The target was a plasmid pRiA4b ORF-3 family protein from Hyphomicrobiales.

Target sequence: MSRSPAWVARARNTASTSTSRPSTCASLECKLGDCSVTTGIRTLRVALHQKRTVYRIIEIESASSLHDLAEAIMASFDFDFEHPFGFYSSDKPDKMRQQQPMYELFADTGQKTDAKSVQNTKVADVFAKAGHAMTLLYDYDAKWLFHVEMTGAGAKAAGKRYPRMAGSKGDAPDQYPDDFDI

Starting minibinder sequence: QSFKITLENIEKYIKYLGDEKAVENFLNGEVEKIEERVLSELLFLLYQAKRQGYSKEEFLKMLKEALEKVKKQ

Here is the predicted structure of the unmutated complex.
């Protein structure tokens, strides 16, 4: 199955730009959406699938990749970022590859897959409006599952760096609960 | 918390995987001989290397060098 041409057409977006007066952004580029992508953030509530009362609130630029999002999620739970991952429409590990859309790092390694790239997919392309949700599977051996739900969007705040953890509830679980050290 | 591709970190990851033969098979392009769990982790390293600006060829060279160092231990 080939990749959808639509995601290729959206990949023309460039590096983020600062929020400035309209005269500093060429009117054509603004009408094509480049300025809105670089000025916006998405607010995501990320909860442990099996214990939804343990969660983090993450603010991330709309133009950030799903890779950047996965890294920010792991950091917010104090996990190392040393394992493969994917974003899925299903929350069942044994059925995750049966439901589109899905985004896997394996799409970025040259392997044949029906999944889309995590490196070339923007957060805004997936989390387009409040209520949109995906399941992050992190570490295909340990099978950590996170419910990732968009709760809002907004402008970047002056003086803040993104991605950032804007809220936190509950203690992070032990990433390696067994007796070996890594 | 970001995994940085360096010779030292690849050495540690090979030890974590605990399967030097699988790494040899990966270097030789014989991915069908590698257990799916281990292959997934090796593909993670390649993914991170490509994201960090390394070509596949550069990564495989680093992986080979790291494997040789692990074998000498």
């Amino acid at each position: 199955m080939s990749r959808s041409p639509a995601w290729v057409a959206r990949a023309r977006n460039t590096a983020s730009t600062s929020t400035s007066r309209p005269s500093t952004c060429a009117s054509l580029e603004c009408k094509l959406g480049d300025c809105s992508v670089t000025t916006g953030i998405r607010t995501l509530r990320v909860a442990l699938h099996q214990k939804r009362t343990v969660y983090r609130i993450i603010e991330i630029e709309s133009a950030s990749s799903l890779h950047d999002l996965a890294e920010a999620i792991m950091a917010s739970f104090d996990f190392d970022f040393e394992h493969p991952f994917g974003f899925y429409s299903s929350d069942k590990p044994d059925k995750m590859r049966q439901q589109q859309p899905m985004y896997e790092l394996f799409a970025d390694t040259g392997q044949k897959t029906d999944a889309k790239s995590v490196q070339n997919t923007k957060v805004a392309d997936v989390f387009a409006k409040a209520g949109h949700a995906m399941t992050l599977l992190y570490d295909y051996d340990a099978k950590w599952l996170f419910h990732v739900e968009m709760t809002g969007a907004g402008a970047k705040a002056a003086g803040k760096r993104y991605p950032r953890m804007a809220g936190s509830k509950g203690d992070a679980p032990d990433q390696y609960p067994d007796d070996f050290d890594i | 918390q970001s995994f940085k591709i360096t010779l030292e970190n690849i050495e540690k990851y090979i030890k974590y995987l605990g399967d030097e033969k699988a790494v040899e098979n990966f270097l030789n392009g014989e991915v069908e001989k590698i257990e799916e769990r281990v292959l997934s982790e090796l593909l993670f390293l390649l993914y991170q290397a490509k994201r960090q600006g390394y070509s596949k060829e550069e990564f495989l060279k680093m992986l080979k060098e790291a494997l040789e160092k692990v074998k000498k231990q």

All structures and changes in binding described here were predicted by a computational model, and none was measured.

The first mutant, Q1L+L43D, had a strongly negative predicted effect. Binder Q1, at the N-terminus, had only grazed target A75, D80 and F81, whereas L43, in helix 3, had packed against target F106, T109 and Q111. The mutant could not be placed on the target with confidence. A carboxylate is costly to bury beside an aromatic ring, making L43D a plausible cause, although the two replacements were not separated. The starting sequence remained the working design.

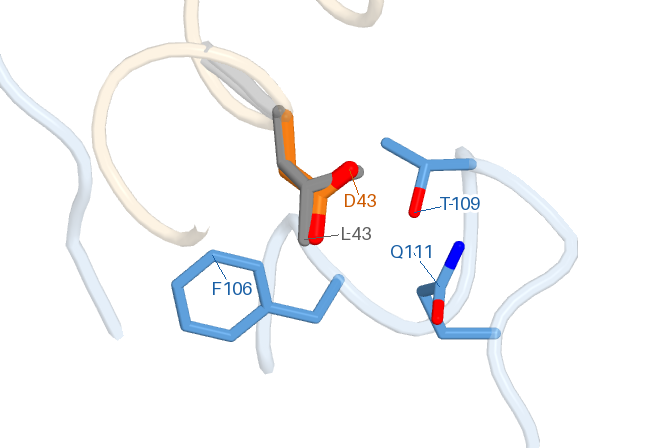
L43D near target F106, T109 and Q111, with the mutant laid onto the earlier pose (old side chain gray, new side chain orange, target residues blue). Dashes in these pictures mark polar contacts in a single prediction; only those that persist from model to model count as bonds in the text.

For R37K+K69E, the predicted effect was positive. In binder helix 3, R37 had rested against target D141; lysine kept that contact and added a salt bridge to the same aspartate. Position 69, in helix 4, made no lasting contact with the target as either lysine or glutamate. The new charge pair offered the more direct explanation, but an indirect contribution from K69E could not be excluded. Both replacements entered the working design.

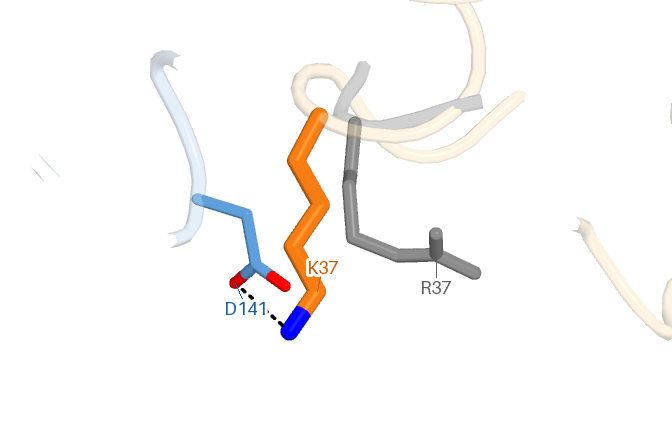
R37K beside target D141.

S2K+E41R gave a large negative predicted effect. Binder S2, in the N-terminal loop, had formed a hydrogen bond with target E71. E41, in helix 3, had hydrogen-bonded to target H83 and packed against P84, despite lying near the like charge of D139. Although both new side chains brought positive charge toward acidic residues, no reliable binding arrangement emerged. Their length, or the loss of the existing hydrogen bonds, may have outweighed any attraction. Neither was retained.

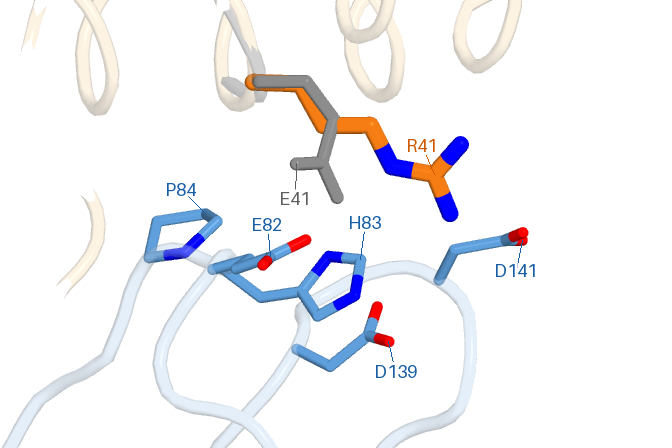
E41R near target E82, H83, P84, D139 and D141, with the mutant laid onto the earlier pose.

The predicted effect of V31N was strongly positive. Valine at this binder loop position had made no persistent target contact, while asparagine formed a hydrogen bond with target Q111, a pairing open to an amide but not to a hydrocarbon side chain. Binder L43 also gained packing against target T109. Elsewhere, binder Y13 lost its hydrogen bond to the target E82 backbone, Y16 its packing on target H83, and E36 its salt bridge with target R97. Better seating against the T109–Q111 loop may have compensated for these losses. V31N was carried forward.

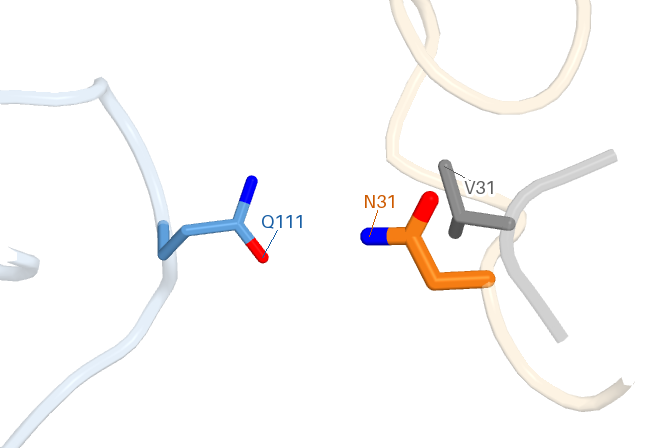
V31N beside target Q111.

With Q48E, the predicted effect was strongly negative. Binder Q48, in helix 3, had made only marginal contact with target H67, yet the glutamate mutant had no dependable pose. Because the two side chains are nearly identical in shape, the added charge was the likely problem, perhaps through repulsion from nearby target E82. The working design kept glutamine.

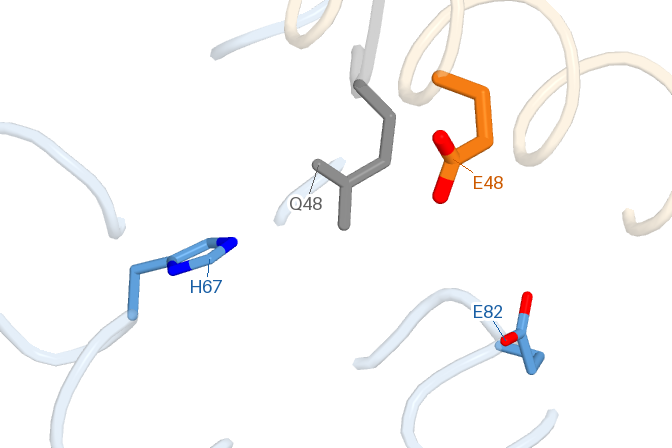
Q48E with target H67 and E82.

Q1M produced a large negative predicted effect. The binder's terminal glutamine had brushed target E71, and methionine brushed F81 instead. Binder Y13 recovered its hydrogen bond to the target E82 backbone and Y16 its contact with H83, while L43 lost its packing on target T109. These small exchanges did not clearly explain the size of the decline, and the replacement was dropped.

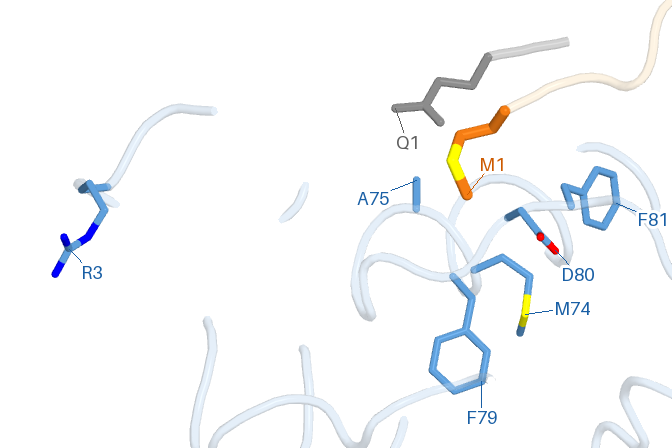
Q1M with target R3, M74, A75, F79, D80 and F81.

Y13K had a positive predicted effect. In binder helix 1, tyrosine had been only loosely in touch with target H83, whereas lysine donated a hydrogen bond to the backbone of target E82. Binder Y16 again packed on target H83, E36 regained its salt bridge with target R97, and S40 gained contact with target Y140. A long, flexible, positively charged donor may have suited this acidic loop better than a rigid ring. Y13K joined the working design.

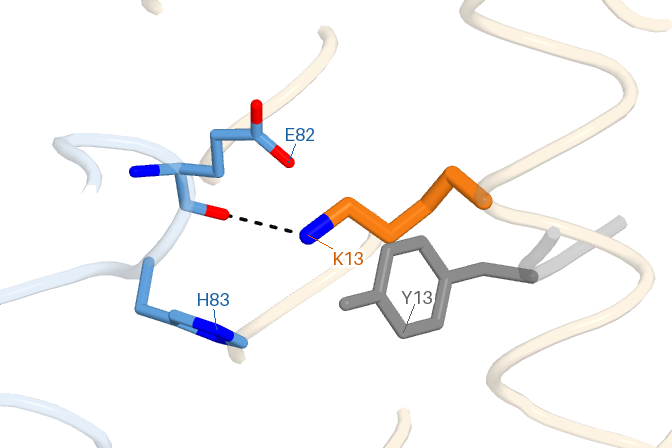
Y13K near target E82 and H83, with the earlier binder laid onto the new pose.

For S2N+K13N, the predicted effect was negative and large. Binder S2 had been hydrogen-bonded to target E71 and K13 to the target E82 backbone, and the mutant yielded no trustworthy complex. Asparagine can also donate hydrogen bonds, but it is neutral and much shorter than lysine, so it may have fallen short at position 13. The share due to S2N was unresolved, and neither replacement was kept.

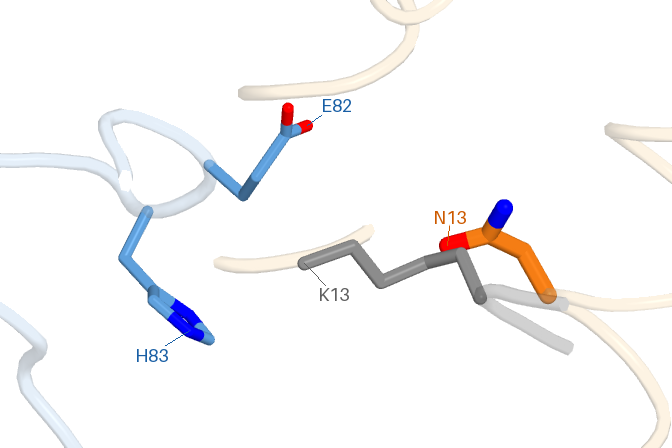
K13N near target E82 and H83.

A strongly negative predicted effect followed from F44A+L46P, both in binder helix 3. F44 had packed against target E82, H83, P84 and L105, while L46 had only skimmed target T109. The model found no convincing pose for the mutant. Alanine removed a broad aromatic surface, and proline, which lacks a backbone amide hydrogen, could have distorted the main binding helix. Either might have been sufficient, and both were discarded.

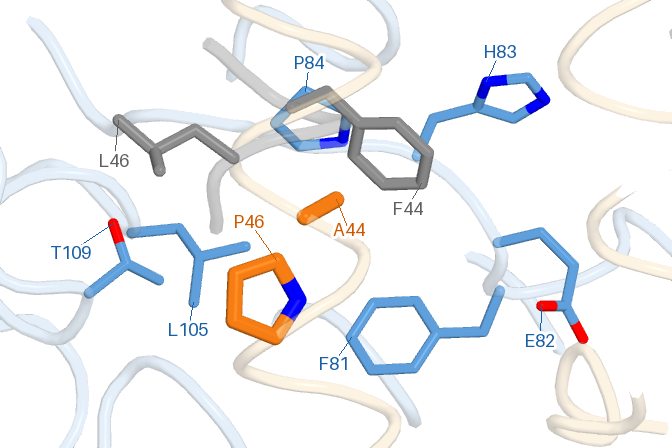
F44A+L46P with target F81, E82, H83, P84, L105 and T109.

The predicted effect of S2H was essentially neutral. The hydrogen bond from binder serine to target E71 gave way to a faint contact from histidine. That bond therefore appeared dispensable, which suggested that its loss alone did not account for the outcomes of the S2K and S2N double mutants. The working design retained serine.

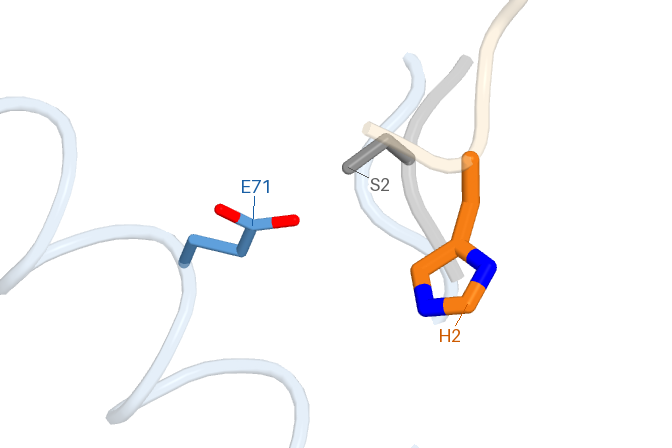
S2H beside target E71.

Q1N was likewise neutral in its predicted effect. The shorter amide traded the binder's slight contact with target E71 for an equally slight one with F81. Methionine had made much the same exchange with a far poorer outcome, so a polar terminus may have been preferred, though the contacts did not show why. Q1 was left in place.

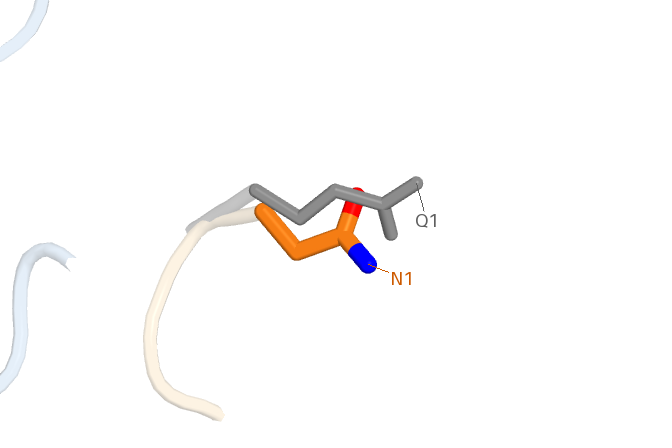
Q1N, with no target residue close enough to be drawn.

For F3E+K13W, the model predicted a strongly negative effect. Both binder positions had engaged target E82, F3 by packing from the N-terminal loop and K13 through its hydrogen bond to the backbone. The mutant's placement on the target was uncertain. F3E set a negative charge near an acidic residue, and K13W exchanged a flexible cation for a bulky ring. Both were plausible liabilities, and neither was adopted.

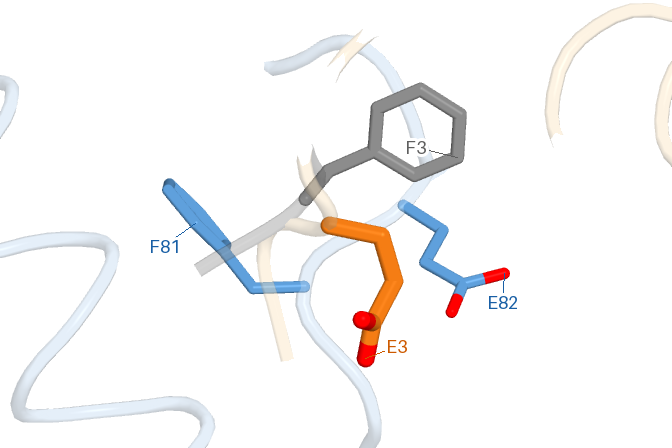
F3E near target F81 and E82, with the mutant laid onto the earlier pose.

The predicted effect of E41G+L43K was strongly negative. In binder helix 3, E41 had hydrogen-bonded to target H83 and lain against H83 and P84, while L43 had covered target F106 and T109. No well-defined complex was obtained. Glycine removed a side chain and may have loosened the helix, and lysine, like aspartate earlier, put a charge on a largely nonpolar patch. Their contributions could not be distinguished, and the working design was unchanged.

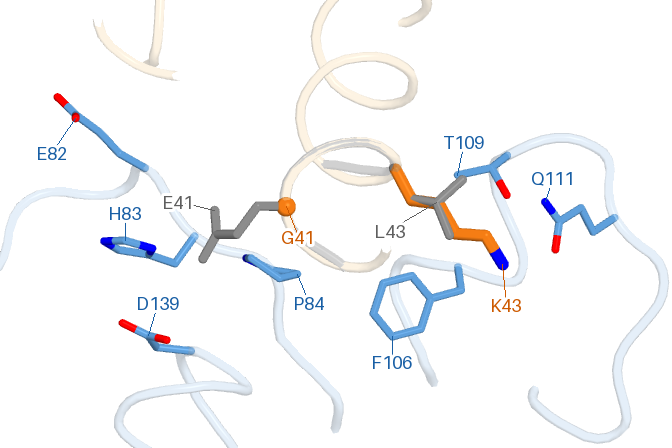
E41G+L43K near target H83, P84, F106 and T109, with the mutant laid onto the earlier pose.

E36R+Y47M, also in binder helix 3, had a large negative predicted effect. E36 had formed a salt bridge with target R97; arginine faced that like charge instead, although it paired with target E104 and packed on F106. Y47 had hydrogen-bonded to target H67 and packed against H67, L105, D108 and V118, of which methionine reached only L105. Elsewhere, binder K37 shifted its packing from target D141 to Y140, Y16 gained a hydrogen bond to target D139, L39 took over from S40 on target F106, and S2 lost its bond to target E71. The new contacts apparently could not offset the vacated tyrosine site, the charge reversal, or both. The mutant was set aside.

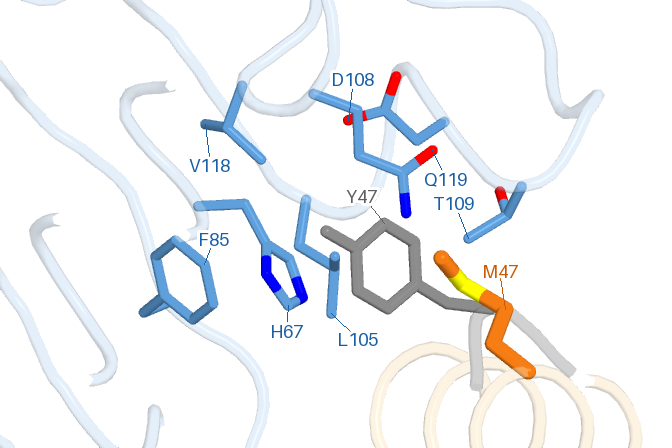
Y47M with target H67, F85, L105, D108, T109, V118 and Q119.

With E41I, the predicted effect was strongly negative. Isoleucine kept neither the hydrogen bond to target H83 nor the packing on H83 and P84, and made no sustained target contact. Binder K13 gained a salt bridge with target E82, but Y16 and S40 lost their contacts with target H83 and Y140, respectively. This single replacement suggested that glutamate's hold on H83 was worth more than relief from the like charge of target D139, consistent with the arginine and glycine double mutants. E41 was retained.

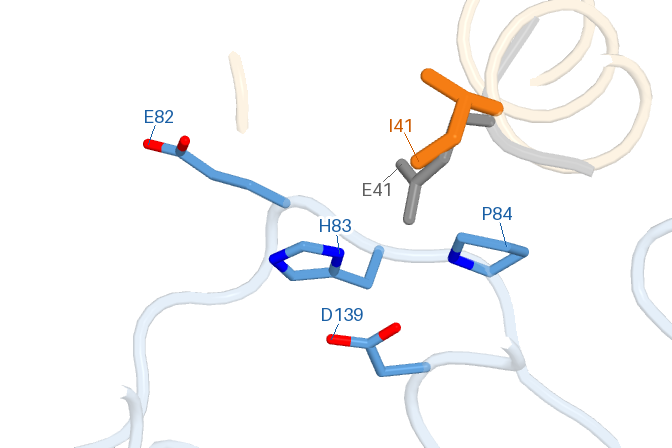
E41I with target E82, H83, P84 and D139.

The best design overall carried Y13K+V31N+R37K+K69E. It had a confidently modelled interface and was predicted to bind far better than the starting minibinder.

Final sequence: QSFKITLENIEKKIKYLGDEKAVENFLNGENEKIEEKVLSELLFLLYQAKRQGYSKEEFLKMLKEALEEVKKQ

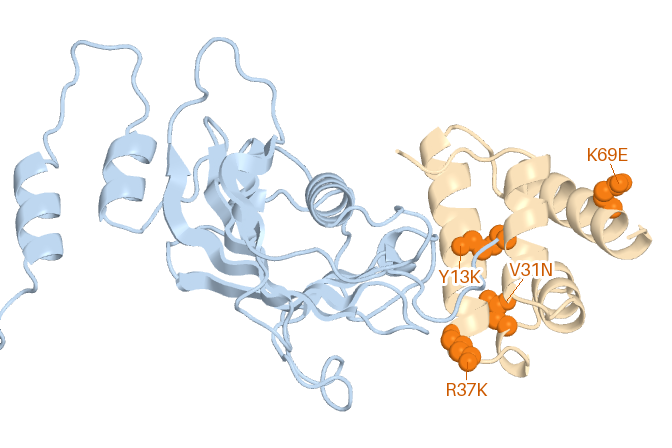
The final complex, with the target in pale blue, the binder in pale orange and the side chains that differ from the start as orange spheres.

Overall, the predictions favored an intact binder helix 3 at the center of the interface. Its best-supported requirement was glutamate at 41, hydrogen-bonded to target H83. The modelled contacts and double mutants also pointed to a nonpolar side chain at 43 against target F106 and T109, an aromatic ring at 44 over target E82–P84 and L105, and tyrosine at 47 between target H67, L105, D108 and V118. Binder R51 bonded to target H67 and Q119 but was never varied.

Around this core, the predictions favored polar side chains with specific partners: asparagine at 31, which reached target Q111 when introduced, lysine at 13 for the target E82 backbone and, less certainly, lysine at 37 for target D141 and glutamate at 36 for target R97. Binder positions 1 and 2 tolerated asparagine and histidine, respectively, without gain. The predictions argued against methionine at 1, glutamate at 48 and isoleucine at 41 and, on the evidence of paired replacements only, against charge at 43, loss of the rings at 3, 44 or 47, and proline or glycine within helix 3.